Tuning a minibinder against a GyrI-like protein

The starting design is an 88-residue minibinder that lays its first helix across a GyrI-like domain-containing protein from Actinomycetes. None of these binders has been made or tested, so every structure and outcome here is a prediction.

Target sequence: MRTDTLTSPLAVAGIALRTNNLEAAETIPPQWGAFFDGGGVTQIPHRLGDDVVAVYTAFANEGENNDGDYTFVIGCIVPEGSAPPQGLATVTVPASDRLVFPVAAGRPDLVGEAWQQIWARTDLAKTFVADFERYSAEGDIEISIGVRPQQ

Starting binder: SRRRRLRLILFLYKLMGRVIAAVKESKRARARDIKFPVEMRKVGDDDREVVDVNVYFEDGRGVLRLITLTVDADSHRVEDVVEEVRSR

The predicted pose of the binder on its target:
Amino acid sequence: MRTDTLTSPLAVAGIALRTNNLEAAETIPPQWGAFFDGGGVTQIPHRLGDDVVAVYTAFANEGENNDGDYTFVIGCIVPEGSAPPQGLATVTVPASDRLVFPVAAGRPDLVGEAWQQIWARTDLAKTFVADFERYSAEGDIEISIGVRPQQ
Amino acid sequence: SRRRRLRLILFLYKLMGRVIAAVKESKRARARDIKFPVEMRKVGDDDREVVDVNVYFEDGRGVLRLITLTVDADSHRVEDVVEEVRSR
């Protein structure tokens, strides 16, 4: 785990899904399948690089917890303010302090366990505004959690 | 290629989702109770890489099962599927 600062907003364009943690095990895997079947990163022609980003945002209980509905987007980083591609959505991770949790490279099977460990920690100053997974072209995986600034 | 590992990760997510749907449709387990450890290994004289997707679940009789799908890391072809009963 490391600290990081997102000094400007991060715009992500991709395929969007409204879901929640009770339905996530049944709704999020098909969304990944749809992203792959649609051509992966190639469906986002204005992308800034080939990293895939999965964003959890627009929480019904923003600022409090992740127990309600939220928007899940799988896509790529795009220029801030760019028009979304036809049929895709754009979400923004605001400028914020981050806690970043690496996941073993090439092990997407470990991402769910990493989230469960993060969710079980009550000692993190989580903002519940926007959280994301980032997958590099080289296969590196990390989870980025929004946190309040350290005092 | 530059995106080889990323494309494999995306395919593994697709495959895991399809396996979850298949296990749920057969009513063998709930989706949240399924684990999917993956293991990369090299095979054959040509040093090609495969990924074993090891699907663990407990069926409706309480029997622990393991389904192993062997996937070519480049072509994404599923070349073998083996189901075993495990004691735990």

Along that helix, the binder's L6, I9, L10 and Y13 face a largely hydrophobic target surface that includes W32, F36, V52, P108 and Y135. Nearby, binder K14 forms a salt bridge with target D37, and binder V38, in the first strand, makes backbone hydrogen bonds to target R107 and D109. Each step edits the best design so far, the incumbent.

Step 1 makes R5Y and Y13V, and the binder is predicted to grip far more loosely than the start. It finds no reliable placement, so only the old contacts offer clues. R5 lay against target E138, while Y13 touched target W32 and P108 and hydrogen-bonded to Y135. Either edit could be responsible, and both are dropped.

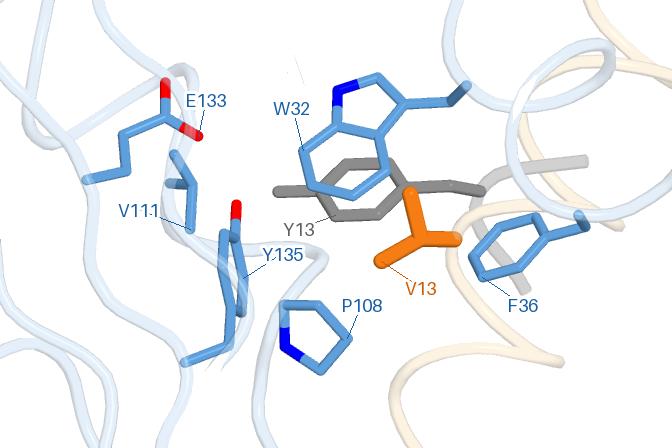
Y13V beside target W32, P108 and Y135, with the old side chain gray, the new one orange and target residues blue. In every panel, a dashed line is a polar contact in that particular model; some don't hold up in repeat predictions, and the text doesn't count them.

Step 2 checks R3G and Y13L in silico, and they look like an upgrade. Leucine keeps the contacts with target W32, P108 and Y135 without the hydrogen bond, and binder M16 now reaches target D109. Glycine gives up a salt bridge to target D50 but also removes a positive charge near target R47. Better hydrophobic fit and less repulsion may both contribute. This becomes the incumbent.

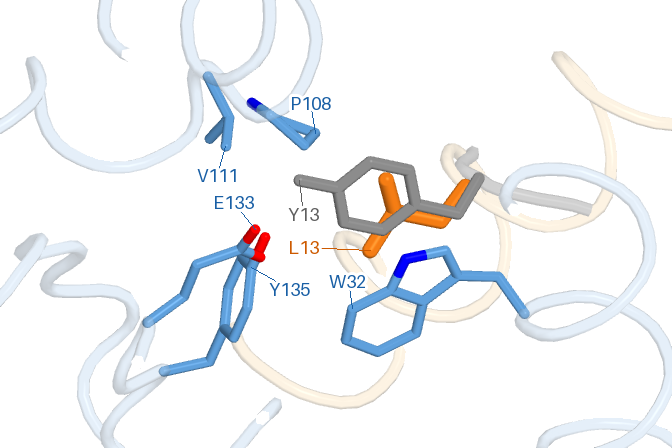
Y13L among target W32, P108 and Y135.

For step 3, R5F, L6F and K14F, the model expects binding to fall sharply, and no dependable complex emerges. L6 had nestled against target V52 and Y135 through A137, where a ring may be too bulky, and phenylalanine cannot replace K14's salt bridge. The incumbent stays.

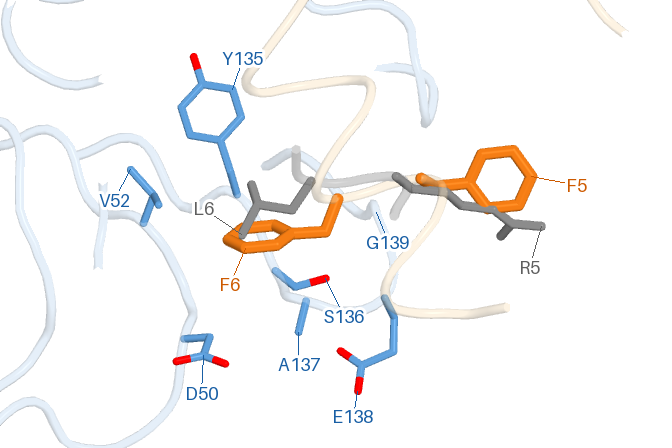
L6F and R5F near target V52, Y135 and E138.

Once step 4 makes K14D, G17K and F36L, the predicted grip is much looser. Aspartate loses the salt bridge and puts a negative charge near target D37, a plausible penalty. The new K17 meets target P29 and W32, binder L10 loses target F35, and binder position 36 only grazes target D109 either way. None of the edits is kept.

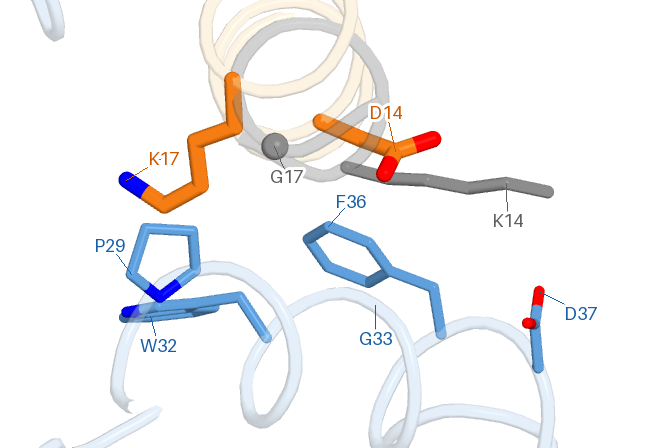
K14D and G17K with target P29, W32, F36 and D37.

Step 5 tries R5F alone, which computes as a large downgrade and is discarded. The ring still rests against target E138, but an uncharged hydrophobe probably suits that acidic neighbor less well than arginine does. This edit alone could account for the drop in step 3.

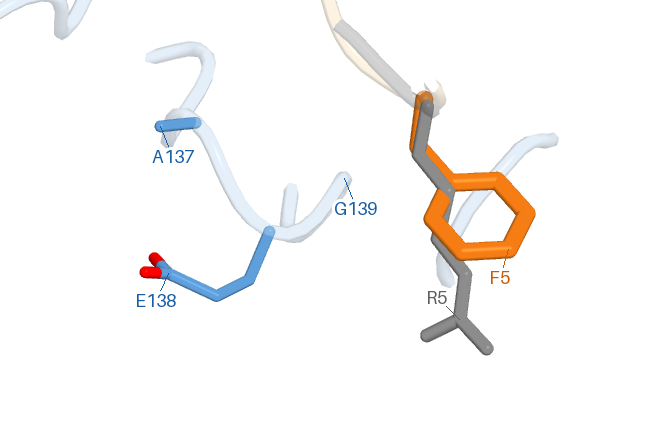
R5F beside target A137, E138 and G139.

With R7E, L10F and L13I in step 6, binding is expected to fall steeply. E7 loses arginine's faint touch on target F36. F10 gives up target W32 and F35 while gaining Y135, and I13 adds target F36. Binder L6, F11 and K14 all shed contacts, suggesting that the helix sits differently. The incumbent stands.

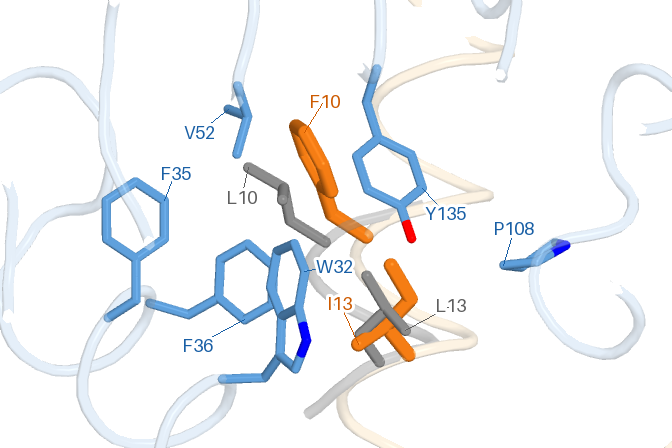
L10F and L13I among target W32, F35, F36, V52 and Y135.

After A31V in step 7, the binder should grip about as tightly as the incumbent, according to the model. Position 31 leaves target A25, and binder L12 leaves target P108. Meanwhile binder K35 pairs with target E113, and binder F36 engages target P108 and D109. Gains and losses may cancel, and the edit is not adopted.

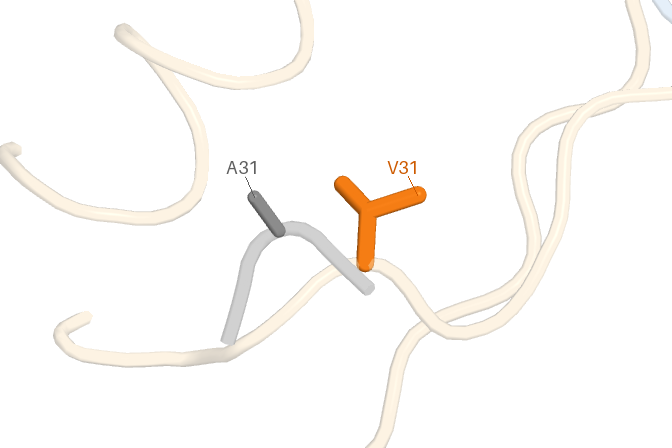
A31V, with the old binder laid onto the new pose.

Step 8, L10A, L12V and K14S, looks like a severe downgrade in silico, with no convincing bound arrangement. The edits shorten side chains that reached the target's aromatic patch (L10), its P108 (L12) and its D37 (K14). Lost packing and charge pairing are likely causes, though their shares are unknown. All are rejected.

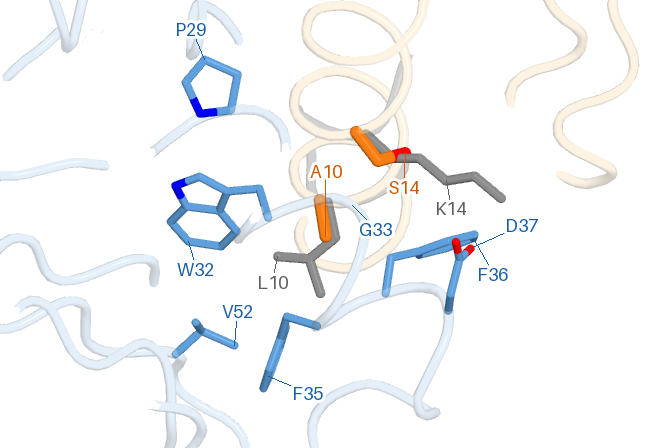
K14S and L10A near target W32, F35, F36 and D37.

For I9A and A31Y in step 9, the model expects far weaker binding and cannot settle on a placement. I9 had fitted among target G106, P108, Y135, G139 and I141, a space alanine probably underfills. A bulky tyrosine by target A25 could also hurt. Neither edit is retained.

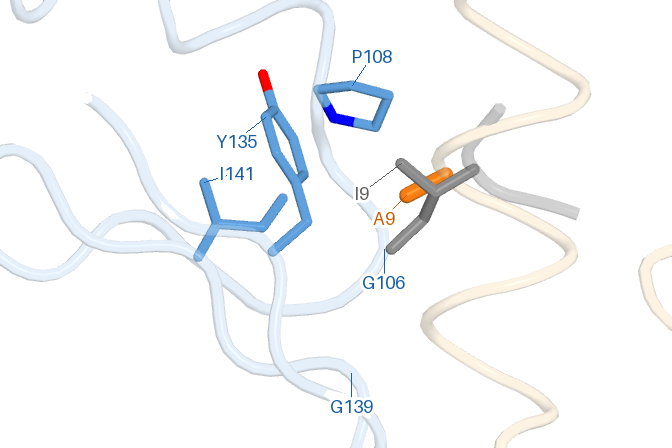
I9A among target G106, P108, Y135, G139 and I141.

Once L10M and L13V are made in step 10, the modelled grip loosens greatly. M10 exchanges target W32 and F35 for Y135, while V13 exchanges target Y135 for F36. Binder L6, F11 and K14 lose the same contacts as in step 6, hinting that shape matters here beyond simple hydrophobicity. The leucines stay.

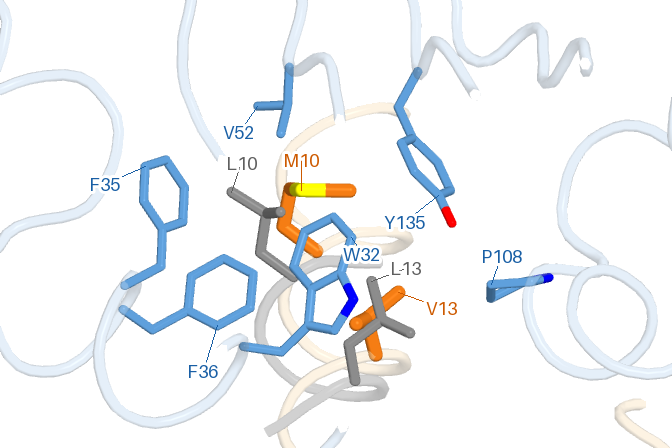
L10M and L13V with target W32, F35, F36 and Y135.

Step 11 combines R28G, A31P and V38F, and the computed result is an upgrade. F38 preserves the backbone hydrogen bonds to target R107 and D109 and adds packing against P108. P31 reaches target E26 as well as A25, and may stiffen its loop. Position 28 has no lasting target contact before or after. The credit cannot be divided, and all three enter the new incumbent.

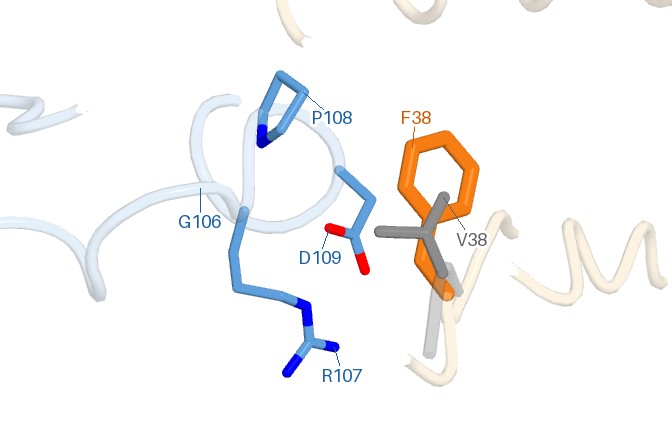
V38F beside target R107, P108 and D109.

For step 12, L13Y, the model expects binding to drop a long way, so leucine remains. No trustworthy complex forms, perhaps because the larger, more polar tyrosine fits less easily among target W32, P108 and Y135. This supports a role for Y13L in step 2, although the start did accommodate tyrosine, so the cost may depend on the surrounding sequence.

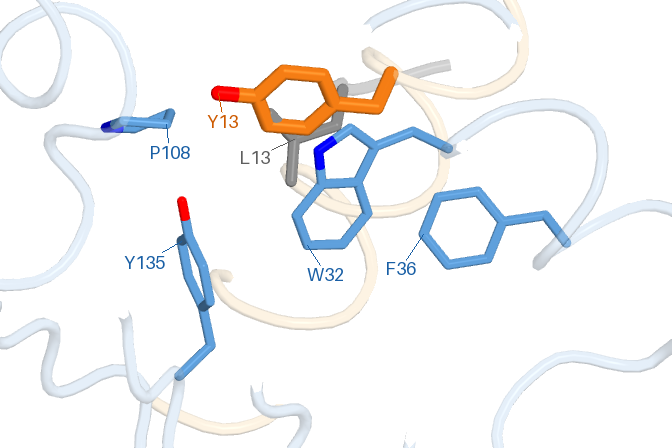
L13Y near target W32, F36, P108 and Y135.

With P37E made in step 13, the binder is predicted to grip more tightly, and this becomes the incumbent. The contacts do not explain the gain. Proline skimmed target D109, glutamate only skims R107 and D109, and binder L12 loses its packing against target P108.

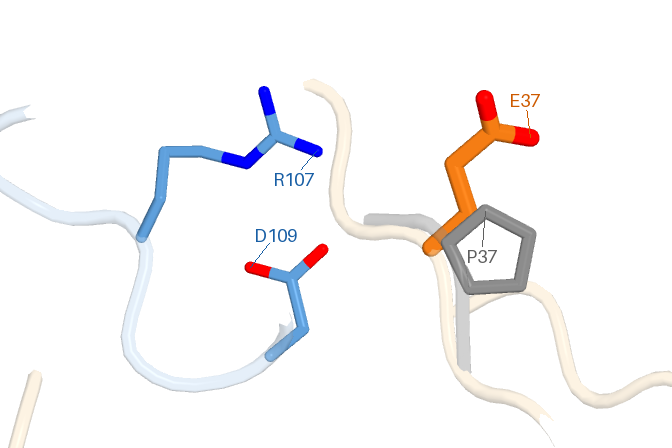
P37E beside target R107 and D109.

Step 14 checks G3A in silico, and it looks like a wash. Both residues just brush target A137, so the extra methyl group seems to have little to do. Glycine stays.

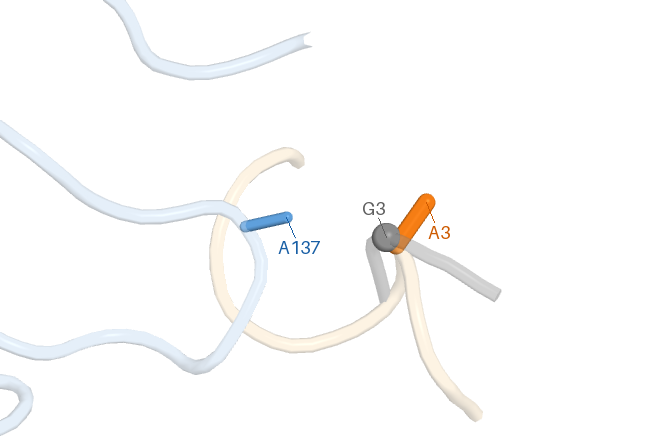
G3A next to target A137.

For K24S, E37R and L66R in step 15, binding is expected to hold. S24 loses a salt bridge to target E26. R37 gains one to target E113 and touches L110, but lies near the target's positive R107. Binder R32 adds a hydrogen bond to the backbone of target L22, while position 66 stays off the interface. These changes may offset one another, and the incumbent is unchanged.

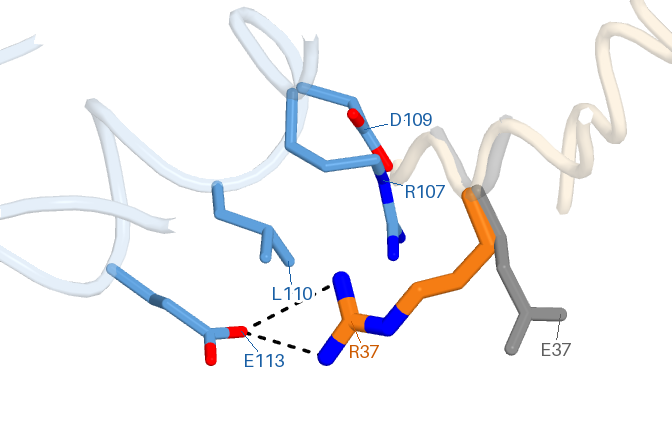
E37R with target R107, D109, L110 and E113.

After F11I and E37N in step 16, the predicted grip is about the same, and neither is kept. Isoleucine still leans on target F36, and asparagine grazes the same residues as glutamate, though binder L10 and K14 lose some packing. Together with step 15, this suggests that replacing proline at 37 matters more than adding a negative charge, perhaps because proline suits strands poorly.

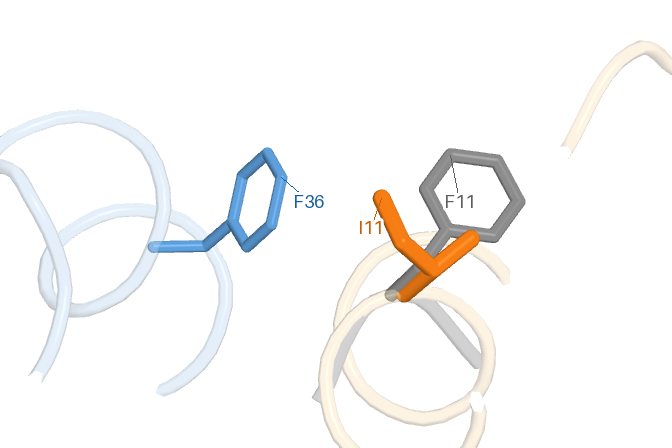
F11I against target F36.

Step 17, L10K and L13M, computes as a major downgrade and is set aside. K10 retains only target F36, and binder L6 and F11 lose contacts too. M13 keeps leucine's partners and adds target F36. A charge facing the hydrophobic patch is the likelier problem, but neither edit is tested alone.

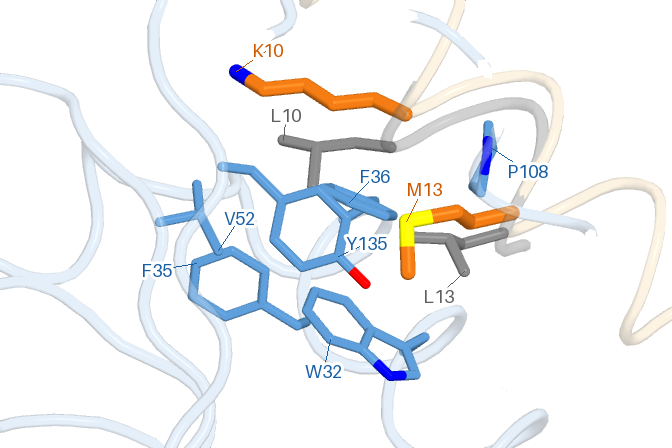
L13M and L10K among target W32, F35, F36, V52 and P108.

For K14H in step 18, the model expects binding to hold, and lysine stays. Histidine keeps contact with target F36 but loses G33 and the salt bridge to D37. That bridge therefore appears dispensable, and its loss alone probably does not explain steps 3, 4 and 8.

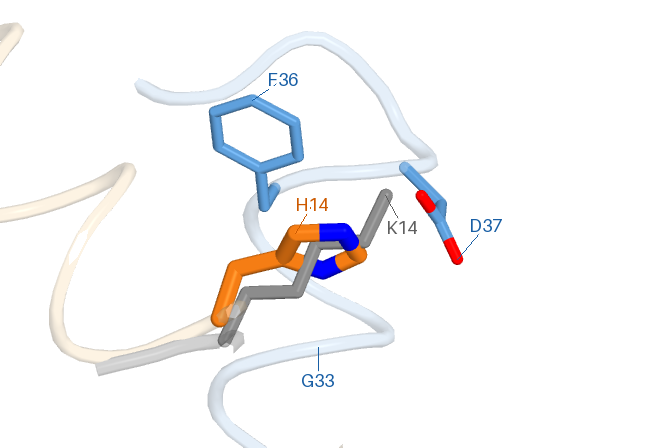
K14H beside target G33, F36 and D37.

The best design is the incumbent from step 13, carrying R3G, Y13L, R28G, A31P, P37E and V38F. It is predicted to bind far better than the start, with a confidently modelled interface.

Final binder: SRGRRLRLILFLLKLMGRVIAAVKESKGARPRDIKFEFEMRKVGDDDREVVDVNVYFEDGRGVLRLITLTVDADSHRVEDVVEEVRSR

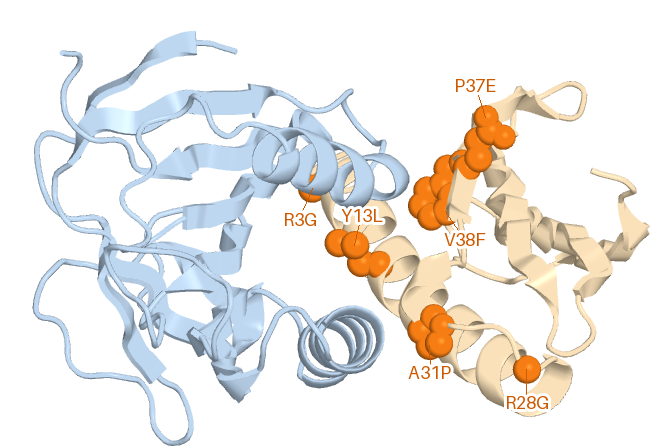
The final complex, with the target pale blue, the binder pale orange and side chains that differ from the start as orange spheres.

Against this target, the predictions favor a helix with an aliphatic face: binder L6, I9, L10 and L13 covering target W32, F35, F36, V52, P108 and Y135. Leucine over tyrosine at 13 is shown directly. Every variant altering 6, 9 or 10 fares far worse, though always alongside other edits. At the rim, the predictions favor arginine over phenylalanine at binder position 5, next to target E138.

They also favor a strand hydrogen-bonded to target R107 and D109, without proline at binder position 37. Phenylalanine at 38 and proline at 31 add packing as part of a beneficial set, while positions 3, 11 and 14 accept alanine, isoleucine and histidine respectively. The changes to avoid, on these predictions, are shrinking, enlarging or charging the aliphatic face, placing an aromatic ring at 5, and probably putting an acid opposite target D37.